# Nanobody design review: a Vibrionaceae sensor/response regulator

The target is a probable sensor/response regulator hybrid from Vibrionaceae, possibly a single domain of it.

Target sequence: MLVVDDIKMNQIIIKEMLSKLSIKPDITNNGIEALEAAKSKEYDIILMDCRMPEMDGFEATTKLRERAFKRPIIALTASTTKTERALCFDSGMDDVLTKPYRAADLLHLLTKWCHP

Starting nanobody, numbered sequentially along the chain: QVQLVESGGGVVQPGRSLRLSCAASGSISSNYEIGWYRQAPGKQRELVASIHEALDIINYADSVKGRFTISRDNSKNTMYLQMNSLKPEDTAVYYCYAQGIVVRGDGIYGVEDYWGQGTQVTVSS

The predicted pose of the binder on its target:
Amino acid sequence: MLVVDDIKMNQIIIKEMLSKLSIKPDITNNGIEALEAAKSKEYDIILMDCRMPEMDGFEATTKLRERAFKRPIIALTASTTKTERALCFDSGMDDVLTKPYRAADLLHLLTKWCHP
Amino acid sequence: QVQLVESGGGVVQPGRSLRLSCAASGSISSNYEIGWYRQAPGKQRELVASIHEALDIINYADSVKGRFTISRDNSKNTMYLQMNSLKPEDTAVYYCYAQGIVVRGDGIYGVEDYWGQGTQVTVSS
């Protein structure tokens, strides 16, 4: 599992939630690092923050799909607008998780997308 | 593999109580969601109550809040559903379940589901 978020507090929070599920994620700070990580490891799912410096989550997702990455990519967004949601799906993301999210929201999303 | 066996179902009058039990054949990890679904004839299964111990989450369907209580006894590998103030609309087959994300090494392998065979609850005057 890969988590891409440029905010250290967000990285700490999700890492703690996932540890309770026995999930140890790789964490990267921007879209460039995410693309590099995906070259060296096959991830079952990516949680992608939409707005980041250097390369944002929309561009990173587009590039991952161009590289034939087929696994779920889940948008992490603070925005609830229809425009932002449409941009997530247009870039090739499969679902959206609105920040702030609770442990229950994360569990539901992982249960939905991690089926064999 | 874990087997789940429900018991405690029956026919009761409205306003009465029942306690359902779900015995597991082995220990169920605290990072699994465990709980109860129910299915009335001609309807889809609906969540009644669930516990996720590791995440400290307890959920109830709106229709049962304040009347039903889910609990877990890990020393007996058993889960309970205390059903108070029963109504005719609570009539259904009640299924115990456990669901978890399977992690192997540093990868997610999938989602496991375990289901009991169901126990009938009938509320009628």

All structures and effects described here are computational predictions, and none has been checked by experiment.

## 1. Leucine 55 to isoleucine

Binder Leu55, in CDR2, rests against target Lys20, Leu21, Ala103 and Leu107. Changing it to isoleucine brings a large predicted loss, and the variant has no reliable binding pose. The two side chains are equally large and both nonpolar, so shape probably matters here: isoleucine branches closer to the backbone.

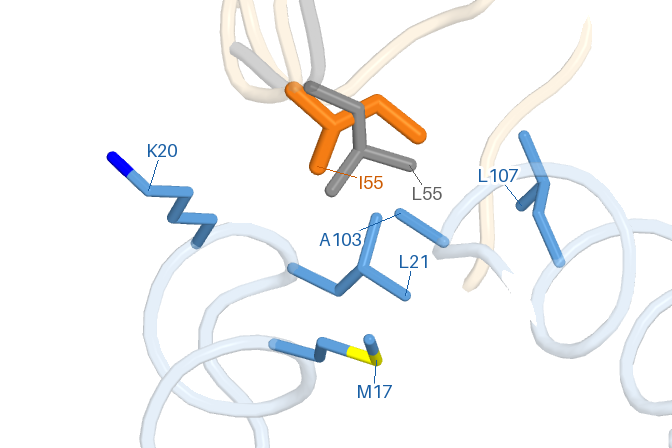
Leucine 55 to isoleucine, with the old side chain gray, the new one orange, and target Met17, Lys20, Leu21, Ala103 and Leu107 blue. The close-ups each come from a single predicted structure, whose polar contacts are dashed; a bond that most other predictions lack is treated as absent in the text.

## 2. Glycine 110 to glutamate

In CDR3, binder Gly110 only grazes target Cys114 and Pro116. With glutamate here, predicted affinity is far lower. The nanobody's placement becomes uncertain, perhaps because the loop needs glycine's backbone freedom or has no room for a charged side chain.

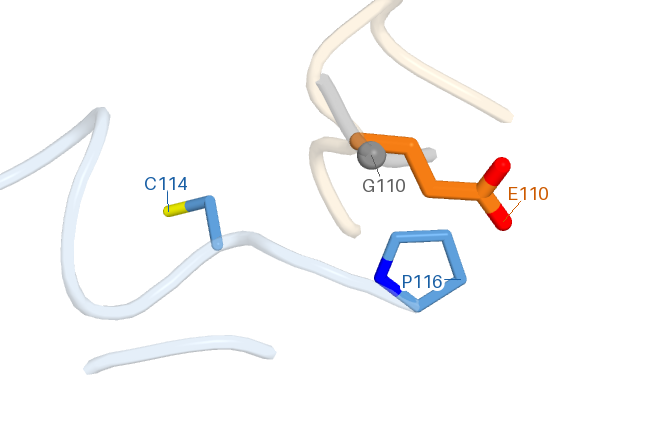
Glycine 110 to glutamate, overlaid on the baseline pose beside target Cys114 and Pro116.

## 3. Isoleucine 101 to serine

Binder Ile101, also in CDR3, contacts target Leu110. Serine causes a large predicted loss and leaves no dependable model of the complex. A small polar group is likely a poor substitute for the hydrocarbon that covers this leucine.

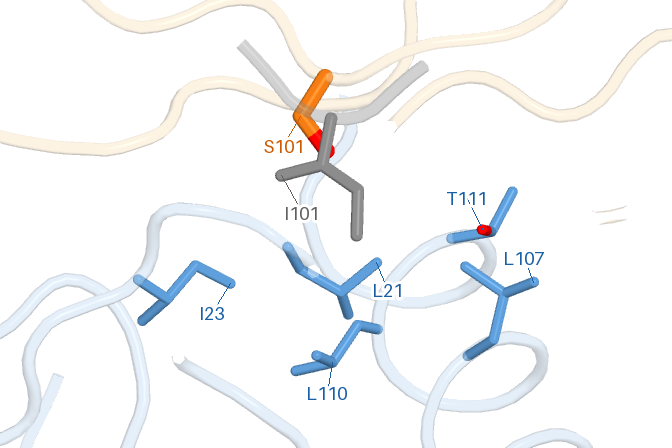
Isoleucine 101 to serine, overlaid on the baseline pose near target Ile23, Leu107 and Leu110.

## 4. Histidine 52 to tyrosine, leucine 55 to proline, aspartate 106 to asparagine

Binder His52 in CDR2 touches target Leu107, and binder Leu55 lies against target Lys20, Leu21, Ala103 and Leu107. In CDR3, Asp106 forms a salt bridge with target Lys41. Together the changes leave predicted affinity much lower, with no trustworthy pose. Proline could distort CDR2 while removing leucine's packing, but its effect cannot be separated from the others.

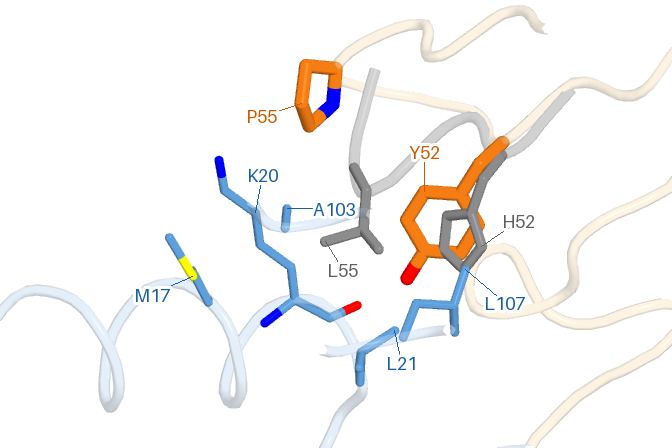
Leucine 55 to proline and histidine 52 to tyrosine, overlaid on the baseline pose near target Lys20, Leu21, Ala103 and Leu107.

## 5. Alanine 54 to glycine, isoleucine 57 to valine, valine 111 to glycine

In CDR2, Ala54 meets target Lys20, and Ile57 meets target Ala103 and Ala104. In CDR3, Val111 sits against target Thr111, Cys114 and His115. The result is a large predicted loss and an unsettled binding mode. Every change trims a nonpolar side chain, so reduced packing is a plausible cause, though none is tested alone.

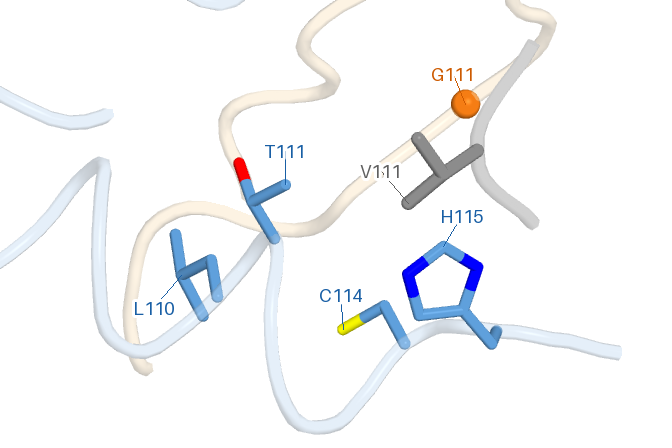
Valine 111 to glycine, overlaid on the baseline pose by target Thr111, Cys114 and His115.

## 6. Alanine 54 to valine, valine 103 to isoleucine, aspartate 106 to histidine

Binder Ala54 touches target Lys20, while CDR3 residues Val103 and Asp106 engage target Ser22 and Lys41, respectively. Predicted affinity falls sharply, and no convincing complex emerges. Crowding from the larger side chains or removal of the salt bridge might contribute, but the combination hides which change matters.

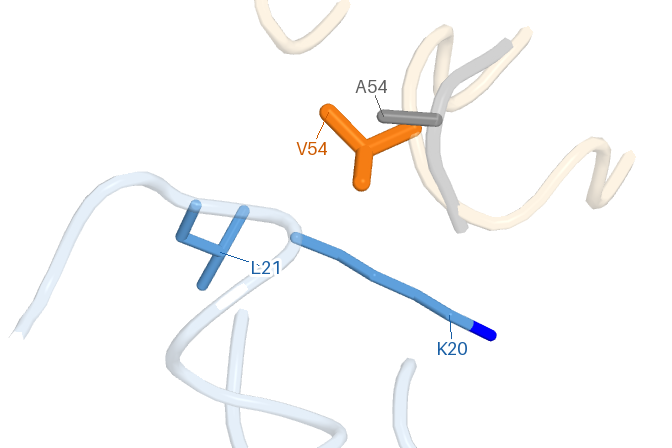
Alanine 54 to valine, overlaid on the baseline pose next to target Lys20 and Leu21.

## 7. Histidine 52 to phenylalanine

Binder His52, which leans on target Leu107, now changes alone. The predicted loss is large, and the new contacts cannot be assigned reliably. Phenylalanine would ordinarily suit a leucine neighbor, so histidine's smaller size or polarity may be important. That reading also fits variant 4, which includes tyrosine here.

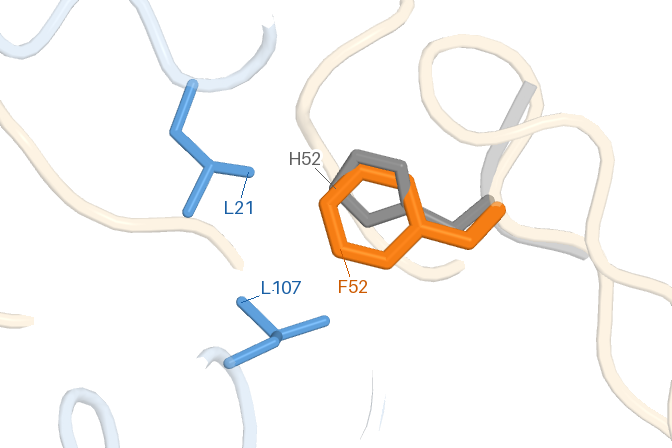
Histidine 52 to phenylalanine, with target Leu21 and Leu107.

## 8. Valine 111 to phenylalanine

Binder Val111 nestles against target Thr111, Cys114 and His115, where the last helix ends. Phenylalanine makes predicted affinity far lower and leaves the pose in doubt. The ring is probably too bulky. Alongside the less direct evidence from glycine in variant 5, this suggests a site sized for a compact side chain.

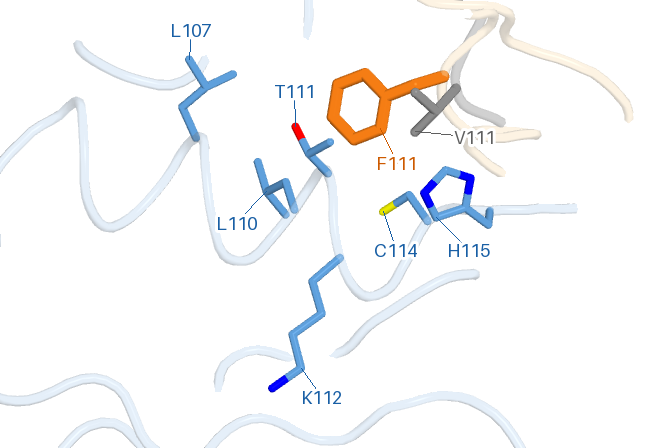
Valine 111 to phenylalanine, overlaid on the baseline pose near target Leu110, Thr111, Cys114 and His115.

## 9. Isoleucine 57 to tyrosine

Binder Ile57 covers Ala103 and Ala104 on a target helix. Tyrosine gives a predicted gain, and this variant becomes the baseline.

Tyr57 keeps the same partners, whose small side chains may let a flat ring lie close to the helix. Elsewhere, binder Glu33 and Ile101 pick up target Leu107, and binder Leu55 reaches target Met17. Binder Asn31 loses its hydrogen bond to target Ser22, while binder His52 and Ala54 stop packing against target Leu107 and Lys20, respectively. The benefit may therefore involve a resettling of the wider interface.

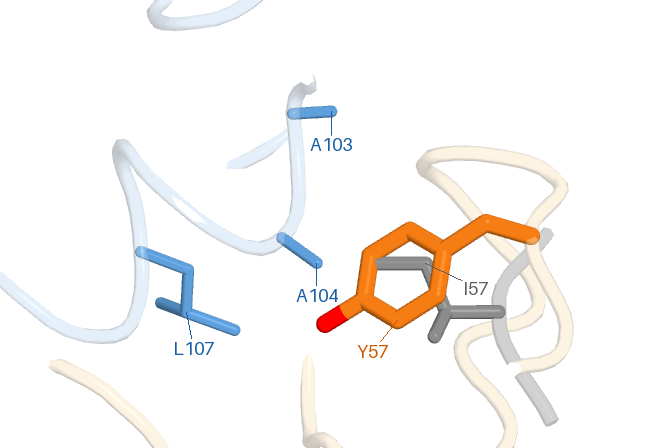
Isoleucine 57 to tyrosine, with target Ala103, Ala104 and Leu107.

## 10. Isoleucine 101 to proline, glycine 107 to glutamate, tyrosine 109 to aspartate

Binder Ile101 now contacts target Ile23, Leu107 and Leu110. Farther along CDR3, Gly107 brushes target Asp44 and Tyr109 brushes target Pro116. This variant shows a large predicted loss, without a credible pose. Lost hydrophobic packing, a constrained backbone and added negative charge near target Asp44 are all possible causes.

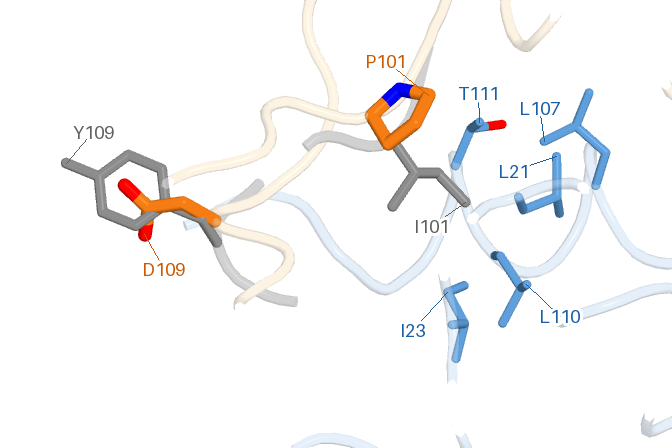
Isoleucine 101 to proline and tyrosine 109 to aspartate, overlaid on the baseline pose with target Ile23, Leu107 and Leu110.

## 11. Asparagine 59 to methionine, glycine 107 to tyrosine, aspartate 113 to tyrosine

These binder residues make only glancing contacts: Asn59 in CDR2 with target Arg102 and Ala104, and Gly107 and Asp113 in CDR3 with target Asp44 and His115, respectively. Predicted affinity is about the same, so the baseline stays.

Binder Met59 settles against target Ala104, but binder Leu55 loses target Leu107, and these effects may cancel. The new tyrosines merely skim target Asp44 and Thr111, so their bulk appears to add little.

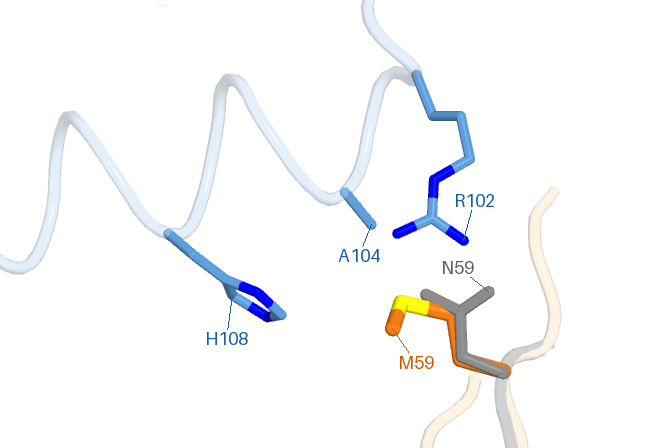
Asparagine 59 to methionine, with target Arg102, Ala104 and His108.

## 12. Asparagine 31 to glutamine

In the baseline, CDR1 residue Asn31 lightly touches target Lys20, Leu21 and Ser22. Lengthening it to glutamine produces a large predicted loss, and the nanobody cannot be placed with confidence. The light contacts do not explain so strong a response.

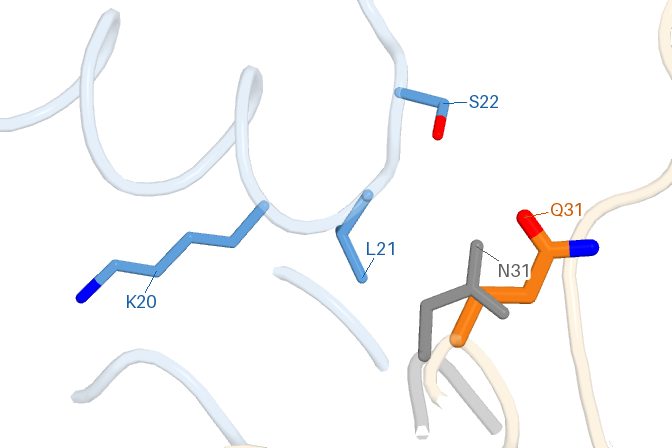
Asparagine 31 to glutamine, overlaid on the baseline pose beside target Lys20, Leu21 and Ser22.

## 13. Tyrosine 57 to phenylalanine

This change removes the hydroxyl from binder Tyr57, which lies over target Ala103 and Ala104. Predicted affinity is essentially unchanged, and tyrosine is retained. Phe57 keeps those contacts, and both it and binder His52 reach target Leu107. The ring thus seems to matter more than the hydroxyl.

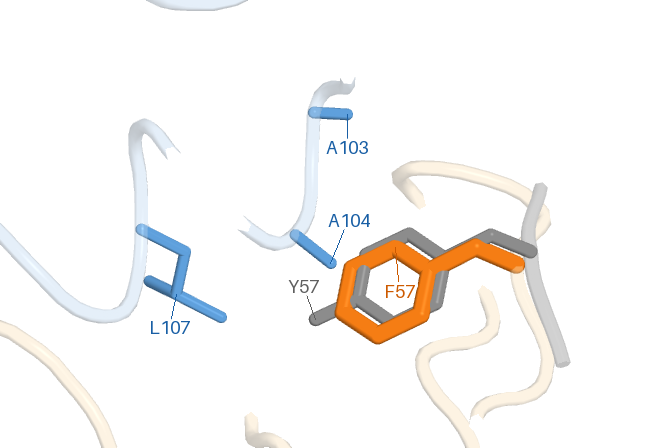
Tyrosine 57 to phenylalanine, with target Ala103, Ala104 and Leu107.

## 14. Aspartate 106 to glycine

Binder Asp106, paired with target Lys41 in the starting design, has no persistent partner in the current baseline. Glycine yields a predicted gain and is carried forward.

The backbone of Gly106 hydrogen-bonds to that of target Lys24, and binder Val103 gains contact with target Ile23. Meanwhile, binder Glu33 loses target Leu107, and binder Ile108 loses its backbone hydrogen bond to target Asp44. Glycine's flexibility probably lets CDR3 align more closely with the target loop around Lys24.

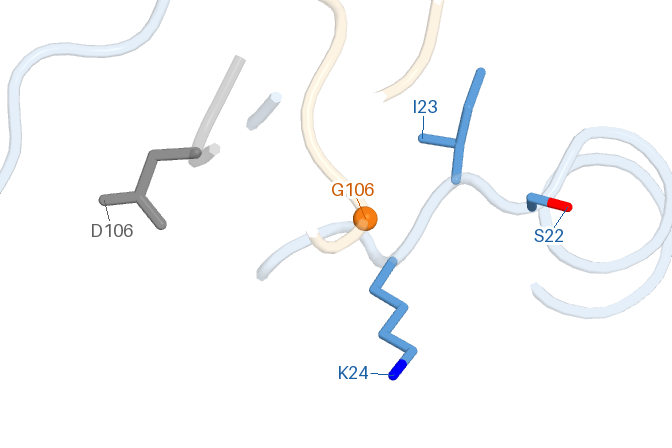
Aspartate 106 to glycine, with the previous binder overlaid on the new pose beside target Ser22, Ile23 and Lys24.

## 15. Glutamate 33 to tyrosine

Binder Glu33, in CDR1, lies against target His108 and hydrogen-bonds to it. Predicted affinity is much lower with tyrosine, and the complex is poorly defined. A bulky ring probably cannot reproduce the way the carboxylate meets the histidine.

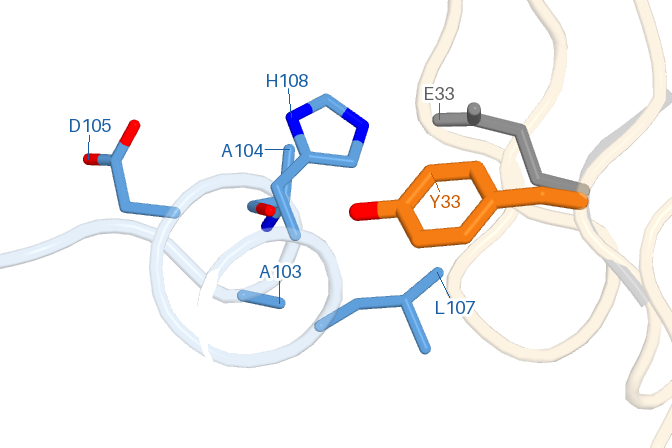
Glutamate 33 to tyrosine, overlaid on the baseline pose near target Ala104, Leu107 and His108.

## 16. Tyrosine 57 to tryptophan

Binder Tyr57, over target Ala103 and Ala104, is exchanged for a larger aromatic residue. The outcome is a predicted loss. Trp57 contacts target Ala104 and Leu107 but gives up Ala103, suggesting that the double ring is too broad to sit where tyrosine and phenylalanine do.

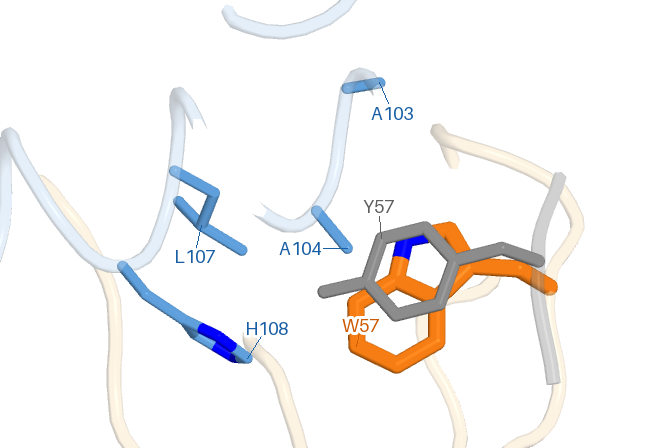
Tyrosine 57 to tryptophan, with target Ala103, Ala104, Leu107 and His108.

## 17. Asparagine 31 to glutamine, glycine 107 to histidine, aspartate 113 to serine

Binder Asn31 now rests on target Leu21. Binder Gly107 has no lasting target contact, and binder Asp113 just reaches target His115. With all three changed, predicted affinity is higher, and the variant becomes the baseline.

Gln31 keeps target Leu21 and hydrogen-bonds to target Ser22 and the backbone of Lys20. Neither His107 nor Ser113 steadily engages the target. Glutamine's longer reach may help, yet the same change alone gives a large predicted loss in variant 12. Its value apparently depends on Gly106, the accompanying changes or both, so it cannot take the credit alone.

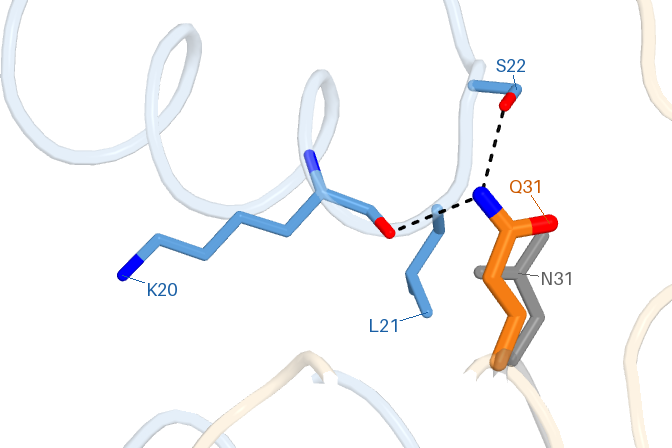
Asparagine 31 to glutamine, with target Lys20, Leu21 and Ser22.

## 18. Isoleucine 34 to valine

Binder Ile34, in CDR1, makes no sustained contact with the target. Valine leaves predicted affinity about level and is not adopted. It also stays clear of the target, which probably explains why the small trim is tolerated.

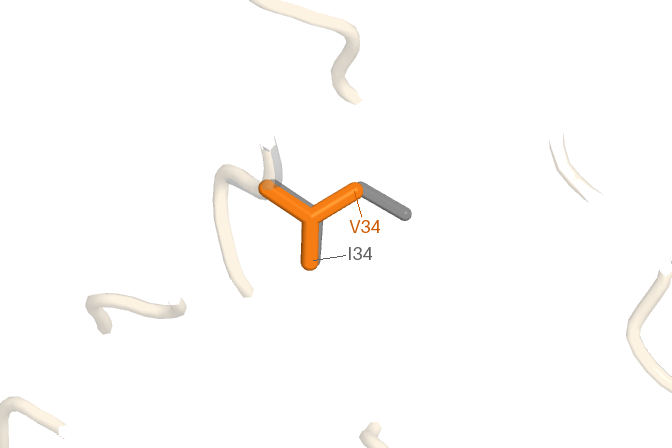
Isoleucine 34 to valine, with no target residue close enough to show.

## The best design and what the target favors

Variant 17 is the best overall, with a large predicted gain over the start and a confidently modelled interface. It carries asparagine 31 to glutamine, isoleucine 57 to tyrosine, aspartate 106 to glycine, glycine 107 to histidine and aspartate 113 to serine.

Final sequence: QVQLVESGGGVVQPGRSLRLSCAASGSISSQYEIGWYRQAPGKQRELVASIHEALDYINYADSVKGRFTISRDNSKNTMYLQMNSLKPEDTAVYYCYAQGIVVRGGHIYGVESYWGQGTQVTVSS

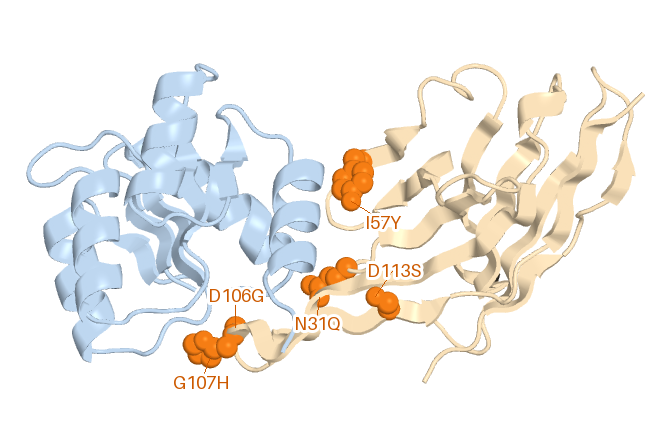
The final complex, with the target pale blue, the binder pale orange and side chains that differ from the start as orange spheres.

The predictions favor a closely fitted nonpolar center. Binder Leu55 spans target Lys20, Leu21, Ala103 and Leu107, while binder Ile101 covers target Ile23, Leu107 and Leu110. A compact valine suits binder position 111, against target Thr111, Cys114 and His115. Over target Ala103 and Ala104, binder position 57 does best with tyrosine or phenylalanine. Binder Gln99, Val103 and Ile108 add packing, although no variant tests them individually.

Around that center, the predictions favor well-placed hydrogen bonds: binder Glu33 to target His108, and the backbone of a flexible Gly106 to target Lys24. Binder Gln31 bonds to target Lys20 and Ser22, but is supported only in combination with the final CDR3.

The changes to avoid, on these predictions, are isoleucine at binder position 55, a small polar residue at 101, glutamate at 110, phenylalanine at 52 or 111, tyrosine at 33 and tryptophan at 57. Hydrophobicity alone appears insufficient for this target, which also calls for side chains of matching size and shape.